Target, thioredoxin-1 from Sedimentisphaera: MNQESKATSIKELGSRIKNGTWLVMFAAEWSSPCMRQAEILEAVEDSLREMGLKTAQLSSENFPELAERWSILAYPTILIIRNGSVKCRLIGVQSAESIWKAADRINKKQN

Starting nanobody, numbered sequentially along the chain: EVQLVESGGGVVQPGGSLRLSCVASRISLKLYLVAWYRQTPGNQRDWLATISTDGITRYADSVKGRFTVSRDNAKNTVYLQMNSLRPEDTALYYCRDLDYGYWGQGTLVTVSS

Computed backbone of the complex, before any changes:
Amino acid sequence: MNQESKATSIKELGSRIKNGTWLVMFAAEWSSPCMRQAEILEAVEDSLREMGLKTAQLSSENFPELAERWSILAYPTILIIRNGSVKCRLIGVQSAESIWKAADRINKKQN
Amino acid sequence: EVQLVESGGGVVQPGGSLRLSCVASRISLKLYLVAWYRQTPGNQRDWLATISTDGITRYADSVKGRFTVSRDNAKNTVYLQMNSLRPEDTALYYCRDLDYGYWGQGTLVTVSS
Repeated sequence: MNQESKATSIKELGSRIKNGTWLVMFAAEWSSPCMRQAEILEAVEDSLREMGLKTAQLSSENFPELAERWSILAYPTILIIRNGSVKCRLIGVQSAESIWKAADRINKKQN
Repeated sequence: EVQLVESGGGVVQPGGSLRLSCVASRISLKLYLVAWYRQTPGNQRDWLATISTDGITRYADSVKGRFTVSRDNAKNTVYLQMNSLRPEDTALYYCRDLDYGYWGQGTLVTVSS
């Protein structure tokens, strides 16, 4: 029951990120740097959504197989994924400007 | 403590213009991504515009072409130039430093004939 729920969630997330542009943050719970990164991401989220990006935050504890598949080696790590392909990887705590500029650069490419 | 203070709001007729200012104390806005928002009673704050430290801007579709965000780092100030104002632009306007997330108390803009 727990394995089926987790597998369904992993497969569902993987299916969703194959379409559109996503900003996905991998975080460790109870990590002060990850908590700060989450606050920054919340603040820029509206601007990212207007660019057409969707956002997600994944706990490393709940998604260890996905973290391995995407080569997540440190927390926090932000991936920008367009149509299932990783276009940008930001390792460590990122400023609002760093996140915003990475998203803007990728959004300016053709869909 | 960090403070962001918005000013420049007022009453204006449809088609008119206003320039809002956002002045910061205790932080240097030149180092941060800054955004403008507005809010009507009973609703969530709506994002309007964002300006980067080097002047790159993005706008919500509802204000694109009518509003321009700019900064004057010597005055530690970010501006929102609002042109071709419409009654639906009536709202309380806020700026926000997106790294620390501080909000001011806002400046009221009323567009009415």

All structures and binding outcomes described here are computed predictions, not measurements.

## Variant 1: positions 33 and 58

Versus the starting design, which is the first template, the variant with L to N at position 33 and R to N at position 58 is predicted to bind far more weakly. In the template, L33 of CDR1 rests against the target's A96, E97 and W100, while R58 of CDR2 touches target M51 and W100 and forms a salt bridge with D104. The variant cannot be placed reliably on the target. Asparagine offers neither leucine's nonpolar surface nor arginine's reach and charge, so either substitution could be responsible.

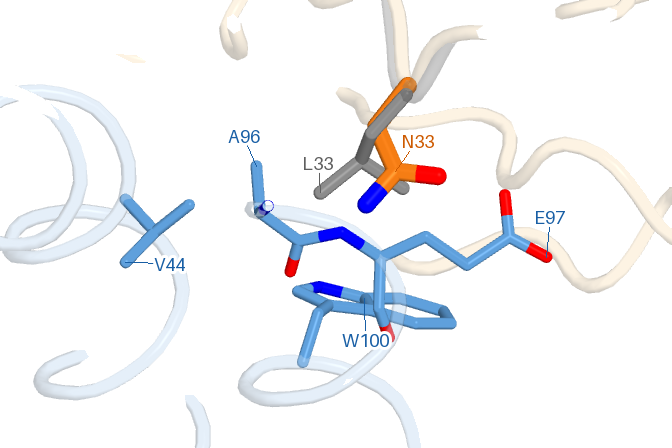
L to N at position 33, laid onto the template's pose near target A96, E97 and W100, with the old side chain gray, the new one orange and target residues blue. These views use one predicted model apiece and draw its polar contacts as dashes; the text counts only contacts that most of the models share.

## Variant 2: positions 33, 53, 98 and 100

Substituting L to V at position 33, T to V at 53, L to Y at 98 and Y to F at 100 seems, in the model, to hurt binding badly. No dependable pose emerges. Valine at 53 lacks the hydroxyl with which threonine can hydrogen-bond to target E97. The other substitutions shorten the side chain facing target W100, enlarge the CDR3 side chain lying on target A43 and V44, and alter a ring that only grazes target R36. Their effects cannot be separated.

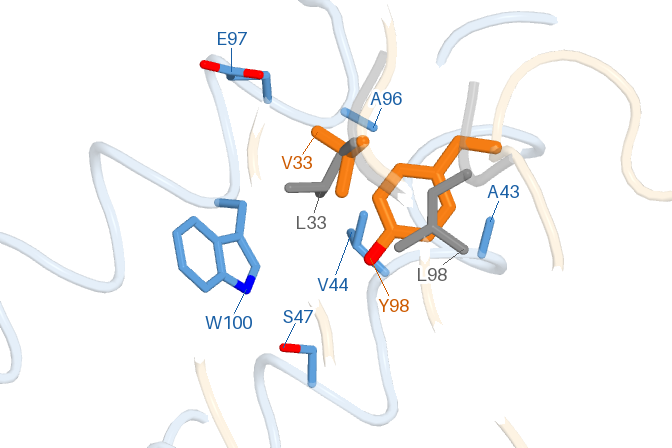
L to Y at position 98 and L to V at 33, laid onto the template's pose near target A43, V44, A96 and W100.

## Variant 3: positions 99 and 100

Binding is evaluated for D to R at position 99 with Y to H at position 100, and is predicted to suffer greatly. The template's D99, in CDR3, sits against target S95 and A96 and hydrogen-bonds to the A96 backbone. The variant has no clear placement. Arginine is longer than aspartate and its side chain cannot accept a hydrogen bond, which may matter here, though the histidine could also contribute.

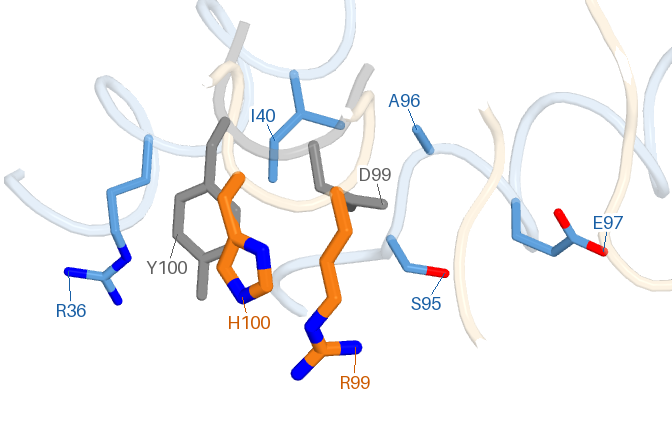
D to R at position 99 and Y to H at 100, with target R36, S95 and A96.

## Variant 4: position 96

The predicted outcome of R to V at position 96 is essentially no change in engagement of the target. The binder's R96 touches target A43, whereas valine makes no lasting contact, and framework Y37 gains a hydrogen bond to target D46. The arginine contact appears dispensable or readily compensated. With no gain, the template keeps R96.

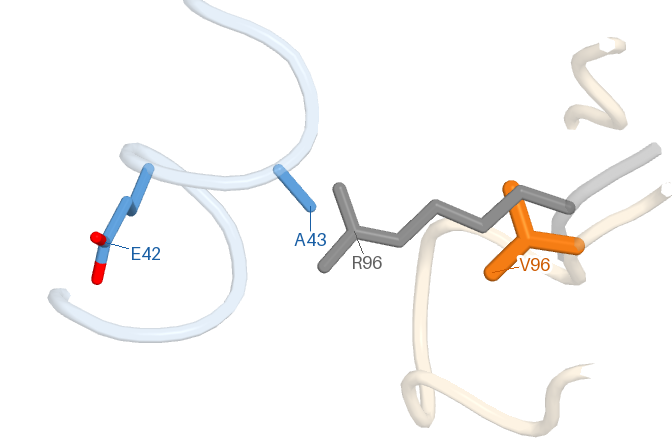
R to V at position 96, with target E42 and A43.

## Variant 5: position 33

Next to the template, the variant with L to I at position 33 is expected to bind about equally well. Isoleucine meets the same target residues as leucine: A96, E97 and W100. This patch evidently accepts either branching pattern in a nonpolar side chain of this size. L33 stays.

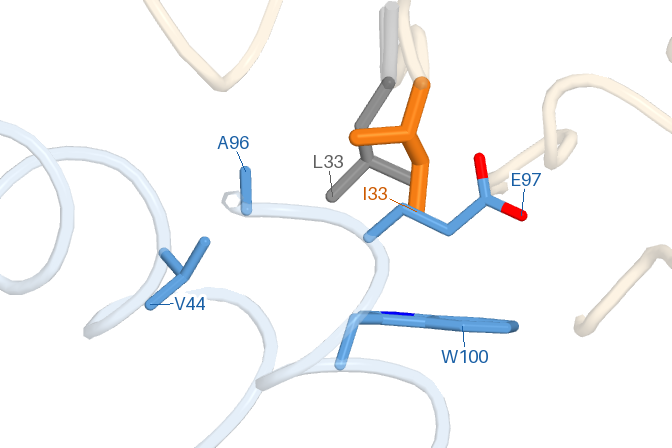
L to I at position 33, with target A96, E97 and W100.

## Variant 6: positions 56 and 99

Versus the template, the variant with I to F at position 56 and D to G at position 99 is probably a much weaker binder, by prediction. Its position on the target is uncertain. Phenylalanine may crowd target W100, which the binder's I56 touches, while glycine removes the side chain that meets target S95 and A96 and may loosen CDR3. Either could explain the loss.

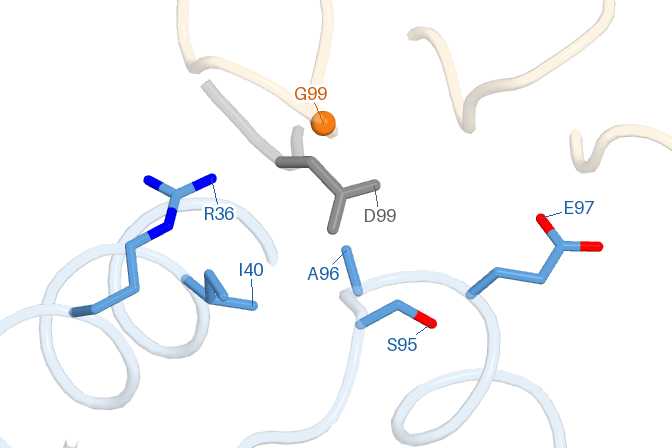
D to G at position 99, with target S95, A96 and E97.

## Variant 7: position 98

In the model, L to V at position 98 seems to hurt binding severely. Leucine lies against A43 and V44 on a target helix, and with valine no trustworthy complex is found. Both side chains are nonpolar, so shape is the likely issue: valine is shorter and branches nearer the backbone, and may fail to reach these small target residues.

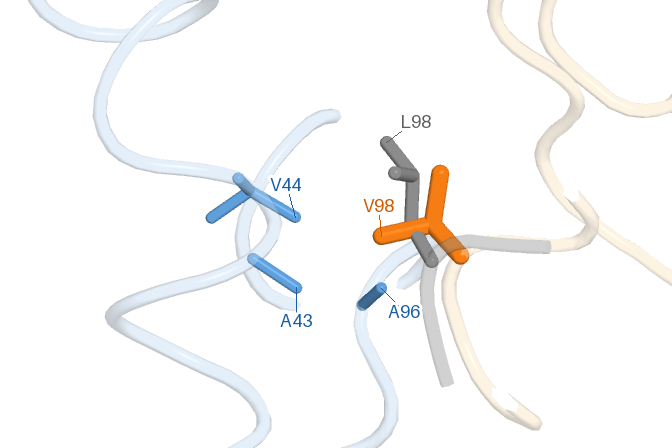
L to V at position 98, with target A43, V44 and A96.

## Variant 8: positions 33, 57, 98 and 100

Binding is computed for L to F at position 33, T to L at 57, L to V at 98 and Y to R at 100, and falls sharply. The variant finds no settled pose. Valine at 98, which replaces the leucine on target A43 and V44, has already produced such a loss alone, so little can be learned about the other substitutions.

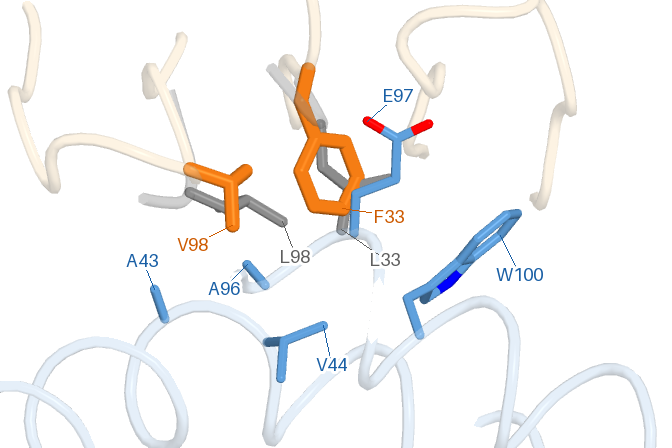
L to F at position 33 and L to V at 98, with target A43, V44, A96 and W100.

## Variant 9: position 57

The predicted outcome of T to S at position 57 is an improvement in engagement of the target. Neither side chain at this CDR2 position makes a persistent target contact, so the contacts do not explain the gain. Removing a methyl group may subtly adjust the loop. This variant becomes the template.

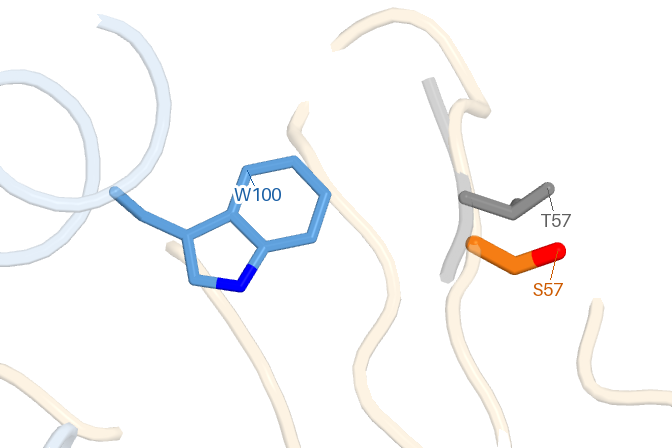
T to S at position 57, with target W100.

## Variant 10: position 50

Next to the new template, the variant with T to Y at position 50 is predicted to bind far worse. The small threonine of CDR2 sits against target W100, and the tyrosine variant cannot be positioned with confidence. There is probably too little room for an aromatic ring here. T50 is retained.

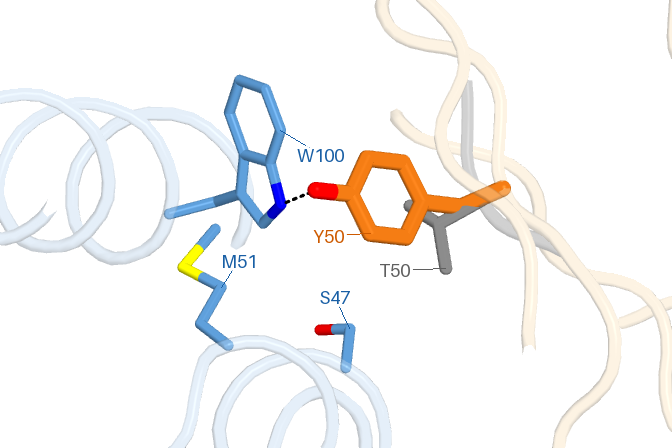
T to Y at position 50, with target S47, M51 and W100.

## Variant 11: positions 59 and 99

Versus the template, the variant with Y to D at position 59 and D to Y at position 99 is expected to be much the weaker binder. No reliable pose remains. The template's Y59 only brushes target E50, but aspartate there could repel that glutamate. The template's D99 contacts target S95 and A96, and its backbone now hydrogen-bonds to target R36, an arrangement a bulky tyrosine might disrupt. Neither explanation is tested separately.

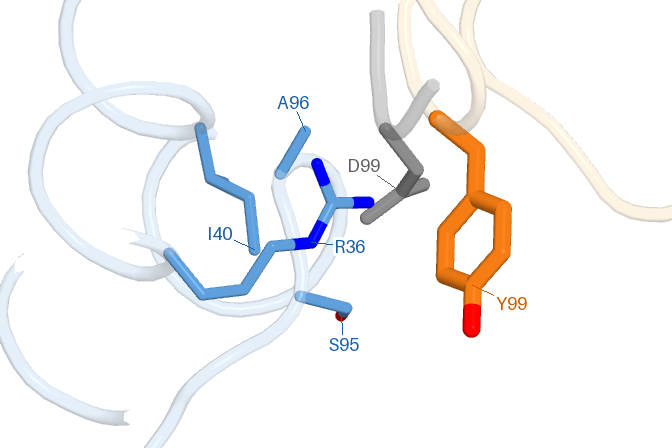
D to Y at position 99, with target R36, S95 and A96.

## Variant 12: position 58

The prediction for R to Y at position 58 suggests that it hurts binding. Tyrosine keeps the contacts with target M51 and W100, and trades the salt bridge with target D104 for a hydrogen bond and close contact. The stiff, broad ring may suit this space less well, though the contacts alone do not establish a cause. The template is unchanged.

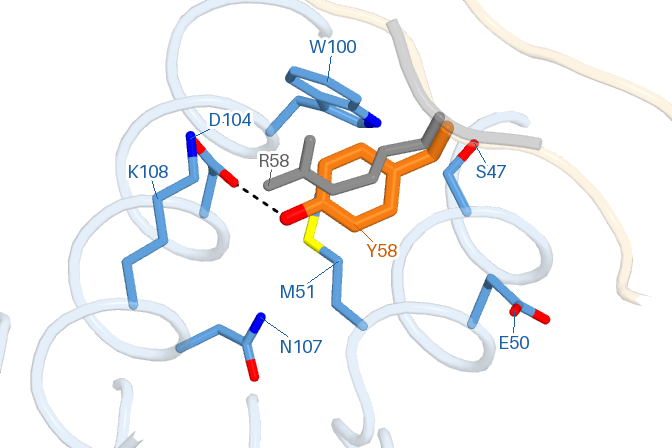
R to Y at position 58, with target M51, W100 and D104.

## Variant 13: positions 32, 33, 58 and 99

Binding is evaluated for Y to K at position 32, L to H at 33, R to M at 58 and D to Y at 99, and is predicted to be greatly weakened. The model cannot settle on a complex. The binder's Y32 has only glancing contact with target E97, but L33 and R58 both touch target W100, and D99 bonds to the target backbone at A96. The polar ring at 33 and the tyrosine at 99 are plausible causes, although neither is isolated.

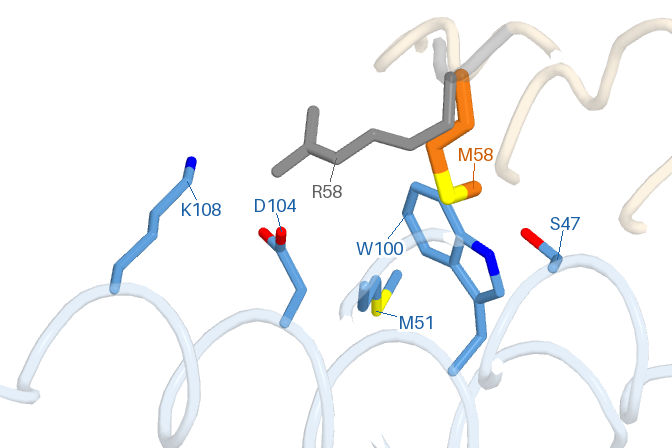
R to M at position 58, laid onto the template's pose near target M51, W100 and D104.

## Variant 14: positions 31 and 58

The predicted outcome of L to Y at position 31 with R to L at position 58 is better engagement of the target. Position 31 makes no sustained contact before or after. L58 gives up the salt bridge with target D104, still touches M51 and W100, and adds S47 and E50. The binder's T50 regains a hydrogen bond to target S47 seen in the starting design, while framework W47 loses contact with that serine.

The salt bridge is thus not essential. A more compact side chain at 58 may let the surfaces settle together, but Y31 could share the credit. Both substitutions enter the template.

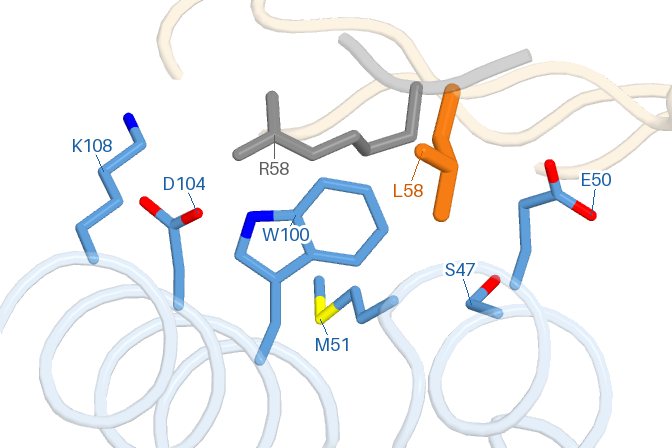
R to L at position 58, with target S47, E50, M51, W100 and D104.

## Variant 15: position 52

Next to this template, the variant with S to M at position 52 is expected to bind far worse. The serine in CDR2 lies against target W100, and with methionine there is no credible pose. As at position 50, the tryptophan seems to leave little space for a larger side chain. S52 stays.

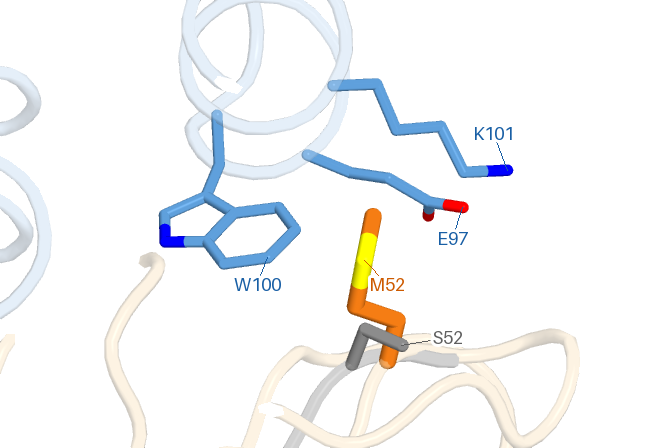
S to M at position 52, with target E97, W100 and K101.

## Variant 16: positions 32, 34, 53 and 56

Versus the template, the variant with Y to L at position 32, V to M at 34, T to S at 53 and I to L at 56 is predicted to be the stronger binder. S53 keeps the hydroxyl hydrogen bond to target E97 and adds one from its backbone. L56 rests on target W100, which isoleucine by now only grazes. L32 lightly touches target E97, and M34 has no stable target contact.

Elsewhere, the binder's W47 returns to target S47 and its Y100 meets target R36, while L58 loses contact with target W100. A better fit around E97 and W100 is a reasonable inference, but no single substitution can be credited. All four are carried forward.

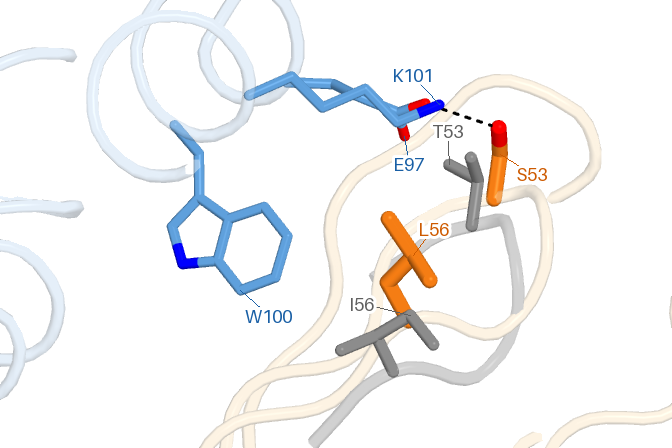
T to S at position 53 and I to L at 56, with target E97, W100 and K101.

## Variant 17: position 58

In the model, L to N at position 58 seems neutral for binding. Leucine lies against target S47, E50 and M51, whereas asparagine hydrogen-bonds to the side chain and backbone of S47 and touches W100. Polar bonding apparently makes up for the lost nonpolar contact. This points to N33 as the likelier problem in variant 1, although the surrounding sequence differs. L58 is kept.

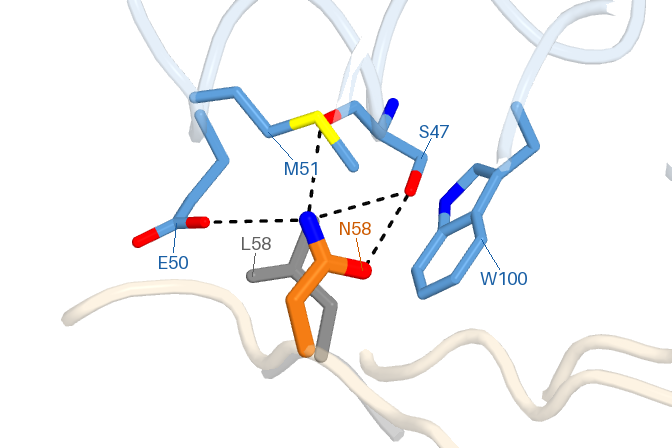
L to N at position 58, with target S47, E50, M51 and W100.

## What the predictions favor

Variant 16 is the best design overall, with a confidently modelled interface and far better predicted binding than the start. It carries Y31, L32, M34, S53, L56, S57 and L58.

Final sequence: EVQLVESGGGVVQPGGSLRLSCVASRISLKYLLMAWYRQTPGNQRDWLATISSDGLSLYADSVKGRFTVSRDNAKNTVYLQMNSLRPEDTALYYCRDLDYGYWGQGTLVTVSS

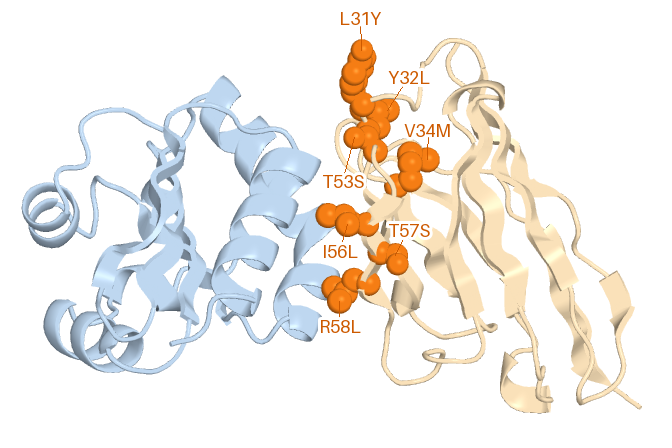
The whole final complex, with the target pale blue, the binder pale orange and side chains that differ from the start as orange spheres.

The predictions favor a close fit around target W100, with small side chains at binder positions 50 and 52, leucine or isoleucine at 33, and an aliphatic residue at 56. Binder position 58 accepts compact leucine or asparagine near target S47, and needs no salt bridge to D104. Leucine at 98 covers target A43, and framework W47 lies along target D46, S47 and E50.

Polar contacts surround these nonpolar ones. The binder's T50 and S53 hydrogen-bond to target S47 and E97, while its D54 and K64 pair with target K101 and E50, though these salt bridges are never varied. The binder's D99, bonded to the target backbone at A96, is worth keeping: every variant replacing it is predicted to bind far worse, albeit always with other substitutions. Serine is favored at 57, for reasons the contacts do not reveal.

The predictions argue against large side chains at binder positions 50 and 52, tyrosine at 58 and valine at 98, and, less certainly, against polar residues at 33.